# Shaping a helical minibinder against a Methanoregula protein

An arginine on a loop of the target stood out in this site, because the starting binder met it with a salt bridge, with nonpolar packing and with a hydrogen bond to its backbone. The target was the dinitrogenase iron-molybdenum cofactor protein from an unclassified Methanoregula, and the binder was an 81-residue minibinder. Nothing was measured in a lab: the structures were predicted, and the effect of each substitution was computed from them.

Target sequence: MKICITARGKTLDSAFERHFARTPFFIFYDTETRKSEAILNGFVISDTRIGQNAVRLLKNNGLDAVITGEIGENARALLTGANIALHLFSDTGTIRQVISEYLKSQEQNALSGTARPT

Starting binder sequence: QSLFLKIDKETWEKIKKGEEKGLRILRYYLIQIYENGVISESEYEILLDFITDLRKGKLNIKEPEVKSKLDKFYDKYIKNQ

A model of the two together, with the target as the first chain:
């Protein structure tokens, strides 16, 4: 699957950024190939509509989920409408650590009683 | 591609006064020079924290130490842009 993480820098060793709309970078990570790409957020300087414009930047990139710390209601609704899941991460760490914690949480959710087809 | 932000003299005067719009522009300039490989990740992280602290009011821009750090940034990254 392909996920997006809000980041202060361009690499998996960079710090996680909590603020969705004002994040310096979006890091796209493919969990199957383990390849990453950093996307500059050009809307970080804007005065208005920065969350909506950030979601517009992310649309049509084949994203399954966004991992961030804080997001406005309008941007959250736009992610839902684009069929992109939202995962809120309340801690600090590197992008590599955030990805690891996310994947661990997805494994636990899959094991916790939704994985029994009848 | 041609959207690389440049800091003109008027903008630099706003930055030196600690104006919010100037500090926001400085933050974006720092992000761009990092994205383009002009500075190391370690120096980028230090300067990003510094500019963030200025924007949050945790640092007083009138302090000589703060002014000196801004002047060093100007000389290294802006003066000959």
């Amino acid at each position: 699957m392909k996920i997006c993480i809000t980041a202060r820098g361009k690499t998996l060793d960079s710090a996680f950024e909590r603020h969705f709309a004002r994040t310096p970078f979006f890091i796209f990570y493919d969990t199957e190939t383990r390849k990453s790409e950093a996307i500059l957020n050009g809307f970080v300087i804007s005065d208005t509509r920065i969350g909506q414009n950030a979601v517009r930047l992310l649309k049509n990139n084949g994203l399954d989920a966004v991992i961030t710390g804080e997001i406005g209601e309008n941007a959250r609704a736009l992610l839902t409408g684009a069929n992109i899941a939202l995962h809120l991460f309340s801690d600090t760490g590197t992008i590599r650590q955030v990805i690891s914690e996310y994947l661990k949480s997805q494994e636990q959710n899959a094991l916790s009683g939704t994985a029994r087809p009848t | 591609q041609s959207l690389f932000l440049k800091i003109d003299k008027e903008t630099w005067e706003k930055i030196k006064k600690g104006e919010e719009k100037g500090l926001r522009i400085l933050r974006y300039y720092l992000i761009q020079i990092y994205e383009n490989g002009v500075i190391s990740e370690s120096e980028y992280e230090i300067l990003l924290d510094f500019i963030t602290d200025l924007r949050k009011g945790k640092l007083n821009i009138k302090e000589p130490e703060v002014k000196s750090k801004l002047d060093k940034f100007y000389d290294k990254y802006i003066k000959n842009q």

That arginine, target R8, faced helix 3 of the binder. Helix 2 lay against target G9 and K10 and a nonpolar patch formed by P24, F25, L40, V44 and I45, with the charged target residues R22 and D47 near its beginning. Each mutant was made from, and compared with, the best design up to that point, called the baseline.

## Position 35 and the target's strands

The substitution E to V at binder position 35 sent computed binding sharply down. In the baseline, E35 rested against target F25 and L40, while its backbone formed a hydrogen bond with target K10. The mutant could not be placed reliably on the target, so it offered no new contacts to interpret. Valine branches close to the backbone and tends to be unfavorable in helices, which may have mattered where the backbone itself made a contact. E35 stayed.

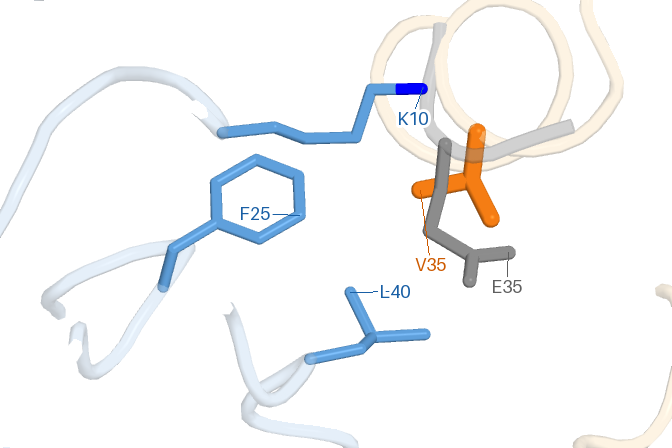
E to V at binder position 35, with the old side chain in gray, the new one in orange, and target K10, F25 and L40 in blue. The close-ups each come from a single predicted structure, whose polar contacts are dashed; some don't hold up in repeat predictions, and the text doesn't count them.

## Helix 3 and the loop from R8 to S14

Changing L to D at binder position 48 was predicted to impair binding severely. L48 had leaned on target R8, and with aspartate the binding arrangement became uncertain. An acid beside an arginine can look attractive, but arginine also has a hydrocarbon stem and a flat face, which a short, charged side chain probably covered poorly.

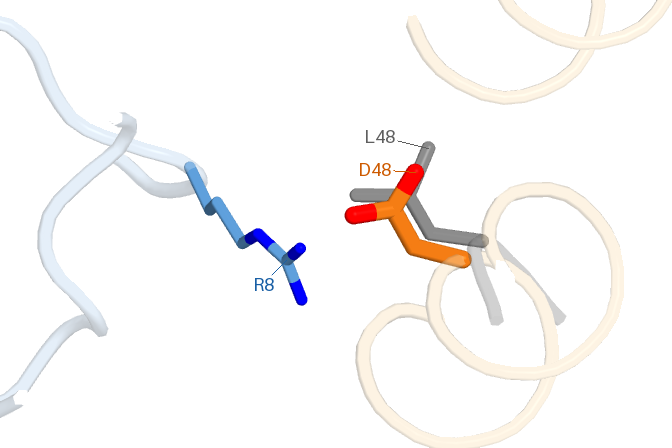
L to D at binder position 48, beside target R8.

With L to I at position 48, computed binding also went down, though less steeply. No dependable model showed whether the packing against target R8 survived. Isoleucine is as nonpolar as leucine but branches earlier, so the result suggested that shape mattered here too. The baseline kept L48.

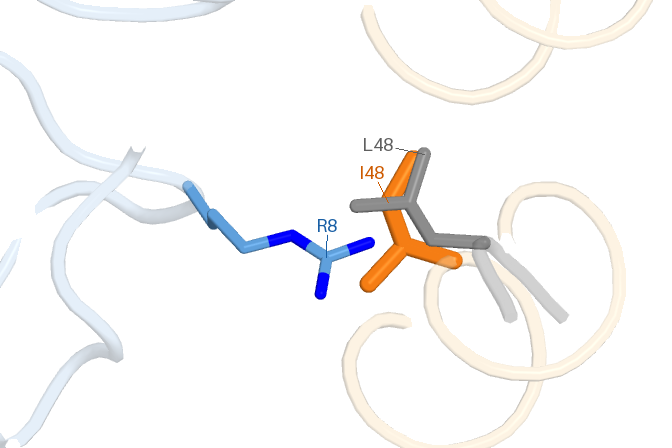
L to I at binder position 48, next to target R8.

A large fall in computed binding followed E to R at binder position 41. The glutamate had made hydrogen bonds with target T11 and S14, whereas the mutant had no well-defined placement. The substitution removed an acceptor, added bulk and reversed the charge near a loop that already carried R8 and K10. This mutant alone could not separate those possible causes, and it was set aside.

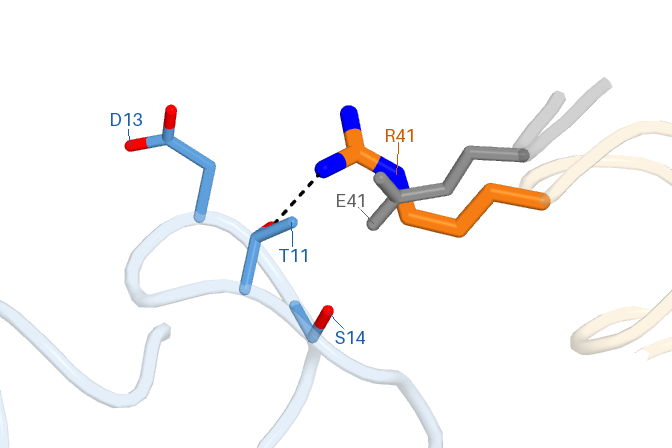
E to R at binder position 41, with target T11, D13 and S14.

The substitution Y to Q at binder position 44 was predicted to impair binding greatly. Y44 had formed a hydrogen bond with the backbone of target R8, and without it the complex could not be modelled with confidence. Glutamine can also make hydrogen bonds, but it may have lacked the reach and rigidity of tyrosine.

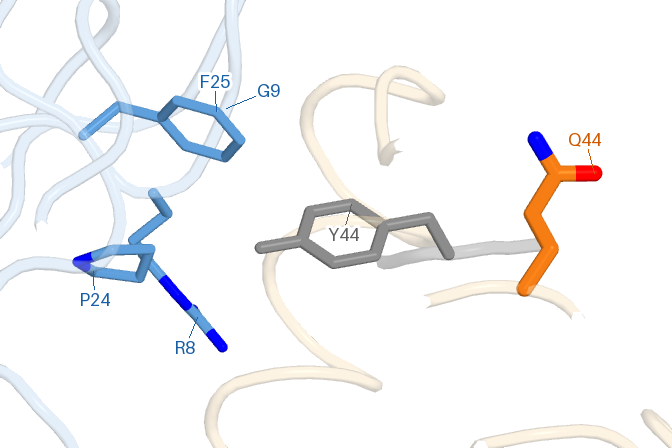
Y to Q at binder position 44, overlaid on the baseline's pose, with target R8, G9, P24 and F25.

Computed binding also dropped steeply for Y to F at position 44, and the mutant's placement was again unreliable. Phenylalanine retained the ring and lacked only the hydroxyl, making this a clean comparison. It pointed to the hydroxyl's bond with the target R8 backbone as an important part of the interface.

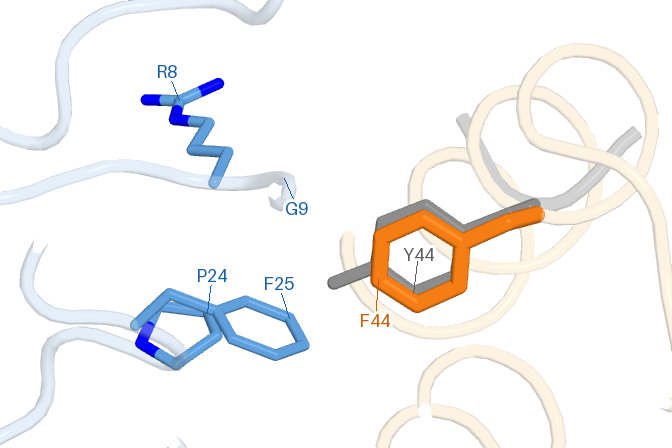
Y to F at binder position 44, near target R8, G9, P24 and F25.

Y to L at position 44 likewise brought computed binding far down. Leucine's side chain could not replace the bond to target R8, and no trustworthy complex emerged. Neither a flexible amide, a bare ring nor aliphatic bulk had stood in for tyrosine, so the position appeared to need a precisely held hydroxyl. Y44 remained.

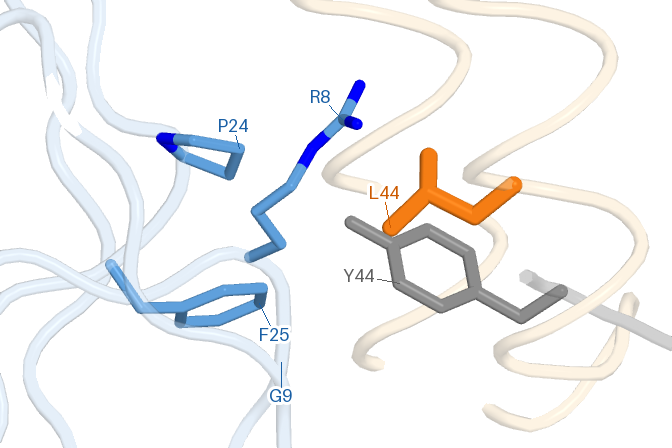
Y to L at binder position 44, among target R8, G9, P24 and F25.

For L to R at binder position 48, the prediction was a heavy loss of binding. Leucine's contact with target R8 gave way to an uncertain pose, plausibly because positive charges now faced each other. Together with aspartate and isoleucine, this suggested that the spot favored an uncharged side chain of leucine's shape. The baseline was unchanged.

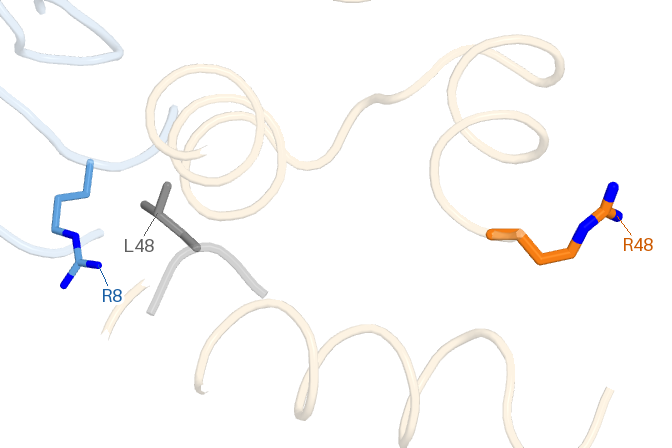
L to R at binder position 48, superimposed on the baseline's pose beside target R8.

## Helix 2, K10 and the nonpolar patch

Changing Y to E at binder position 34 made computed binding go down sharply. Y34 had covered target G9, K10 and F25 and hydrogen-bonded to the K10 backbone, while the mutant found no convincing fit. Glutamate presumably could not replace the broad surface of the ring, even with a lysine nearby to attract it. Y34 was retained.

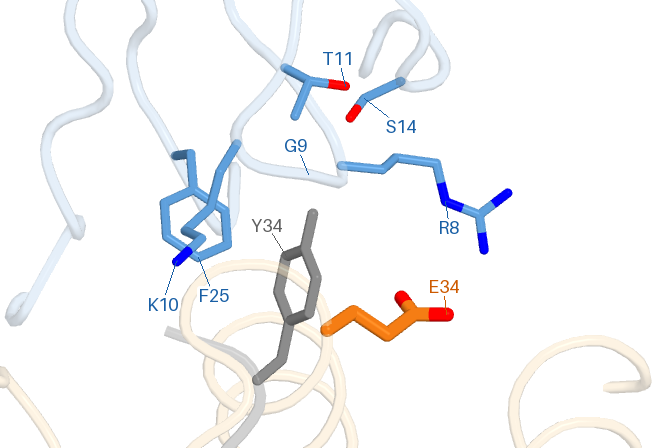
Y to E at binder position 34, laid over the baseline's pose, with target residues including G9, K10 and F25.

Changing E to S at binder position 35 made computed binding go up. Serine preserved the backbone hydrogen bond to target K10 and the contact with F25. It no longer reached target L40, which binder Y28 now touched. Given the valine result, a small, unbranched residue may have let the helix settle more comfortably against the patch. S35 entered the baseline.

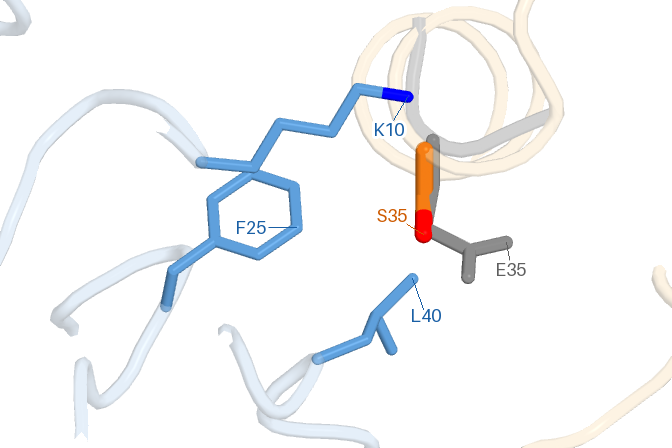
E to S at binder position 35, with target K10, F25 and L40.

Y to F at binder position 28 left computed binding essentially unchanged. Either ring lay against target L40, G42, V44 and I45. In contrast to position 44, the hydroxyl seemed dispensable, probably because this residue contributed through its ring. The baseline kept Y28.

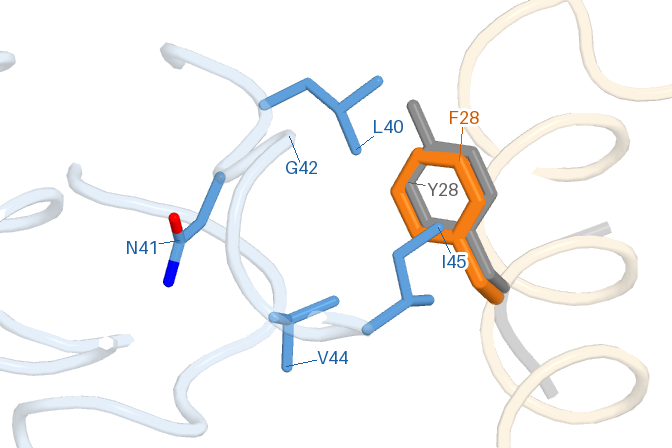
Y to F at binder position 28, against target L40, G42, V44 and I45.

## Around R22 and D47

The substitution R to I at binder position 55 was predicted to improve binding. Neither residue made a lasting contact with the target, so direct contacts did not explain the gain. Elsewhere, the salt bridge to target D47 passed from binder R24 to binder K21, and R24 came to rest against target R22. Less positive charge may have helped the binder approach an arginine-bearing surface. I55 was carried forward.

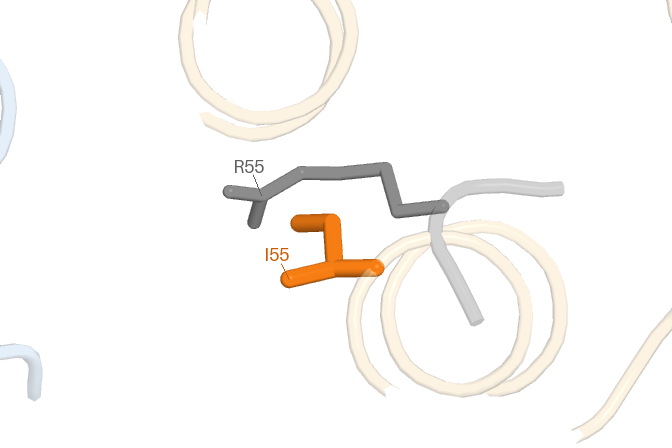
R to I at binder position 55, with no target residue near enough to be drawn.

With K to D at binder position 56, computed binding rose. The lysine had only grazed target H19, whereas aspartate formed a salt bridge with target R22. Binder R24 lost its packing and like-charge encounter with R22, although binder R27 now brought its own charge close. An acid probably helped by offsetting this cluster of positive charges. D56 joined S35 and I55 in the baseline.

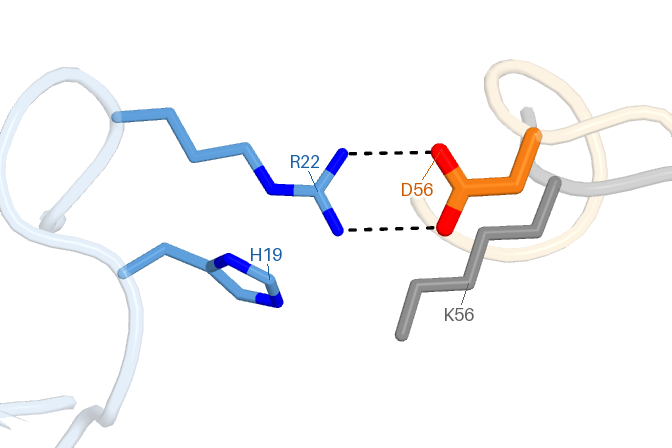
K to D at binder position 56, with target H19 and R22.

## The patch at P24 and F25, and the flanking loops

I to F at binder position 31 was predicted to impair binding. Both residues touched target P24 and F25, but phenylalanine exchanged L40 for V44. Although binder Y34 gained a hydrogen bond from its backbone to target K10, binder K21 lost its salt bridge with D47, and binder R27 lost its hydrogen bond to the R22 backbone. The larger ring may have shifted the helix away from those partners. I31 stayed.

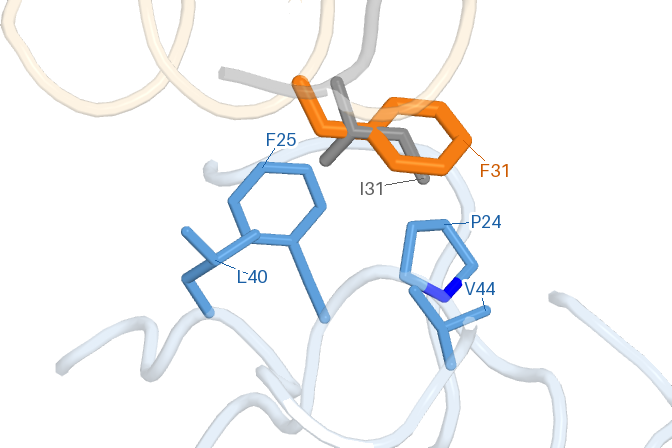
I to F at binder position 31, with target P24, F25, L40 and V44.

Computed binding went down with D to E at binder position 56. Glutamate lost the salt bridge to target R22 and found no steady partner. Binder R24 returned to the side of R22, and a salt bridge between binder E45 and target R8 disappeared. Since the charge was the same, the extra methylene likely gave the acid a less suitable geometry. D56 was kept.

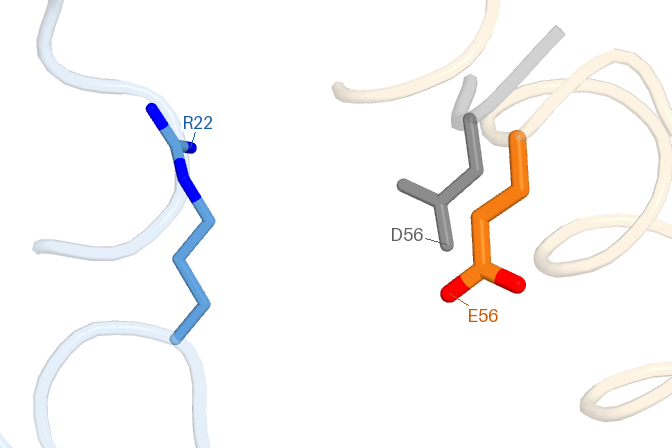
D to E at binder position 56, beside target R22.

E to N at binder position 41 made no appreciable difference to computed binding. In this baseline, E41 only brushed target S14, and asparagine held no consistent contact. The acid thus appeared unnecessary here. The earlier loss with arginine may have reflected its bulk or positive charge, although that mutant came from a different baseline. E41 remained.

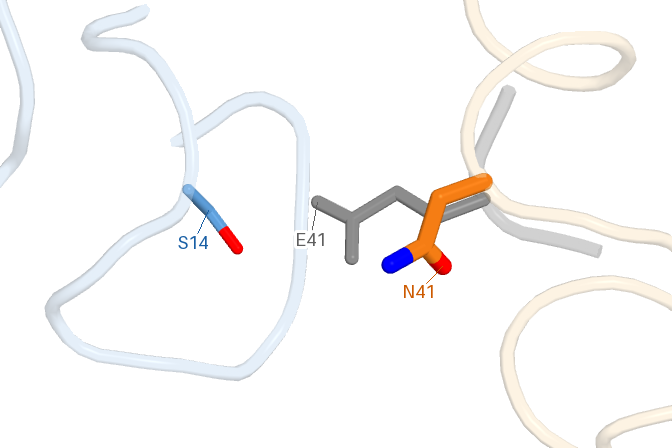
E to N at binder position 41, near target S14.

## The whole interface

The best design combined E to S at position 35, R to I at position 55 and K to D at position 56. Its computed binding was far above that of the start, and its interface was modelled with confidence.

Final binder sequence: QSLFLKIDKETWEKIKKGEEKGLRILRYYLIQIYSNGVISESEYEILLDFITDLIDGKLNIKEPEVKSKLDKFYDKYIKNQ

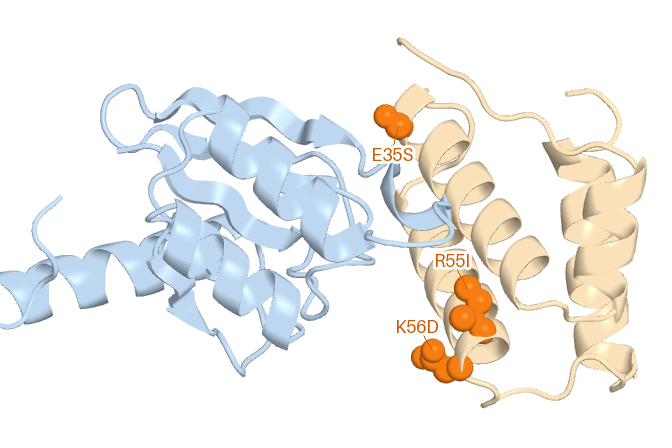
The final complex, with the target in pale blue, the binder in pale orange and the side chains that differ from the start as orange spheres.

The predictions favored a binder that held the target's R8 to K10 loop with tyrosines at positions 34 and 44, both bonding to its backbone, and with leucine at position 48. Binder E45 and D49 paired with target R8, though neither was varied. Over the nonpolar patch, the preference was for an aromatic ring at binder position 28, isoleucine over phenylalanine at 31 and a small serine at 35. At the charged edge, aspartate at 56 suited target R22, binder K21 met target D47, and isoleucine outperformed arginine at 55 without a steady contact.

The predictions argued against removing the hydroxyl at binder position 44, placing a charge or an early branch at 48, and using glutamate at 34, valine at 35 or arginine at 41. At position 56, they favored the short acid over both lysine and the longer glutamate.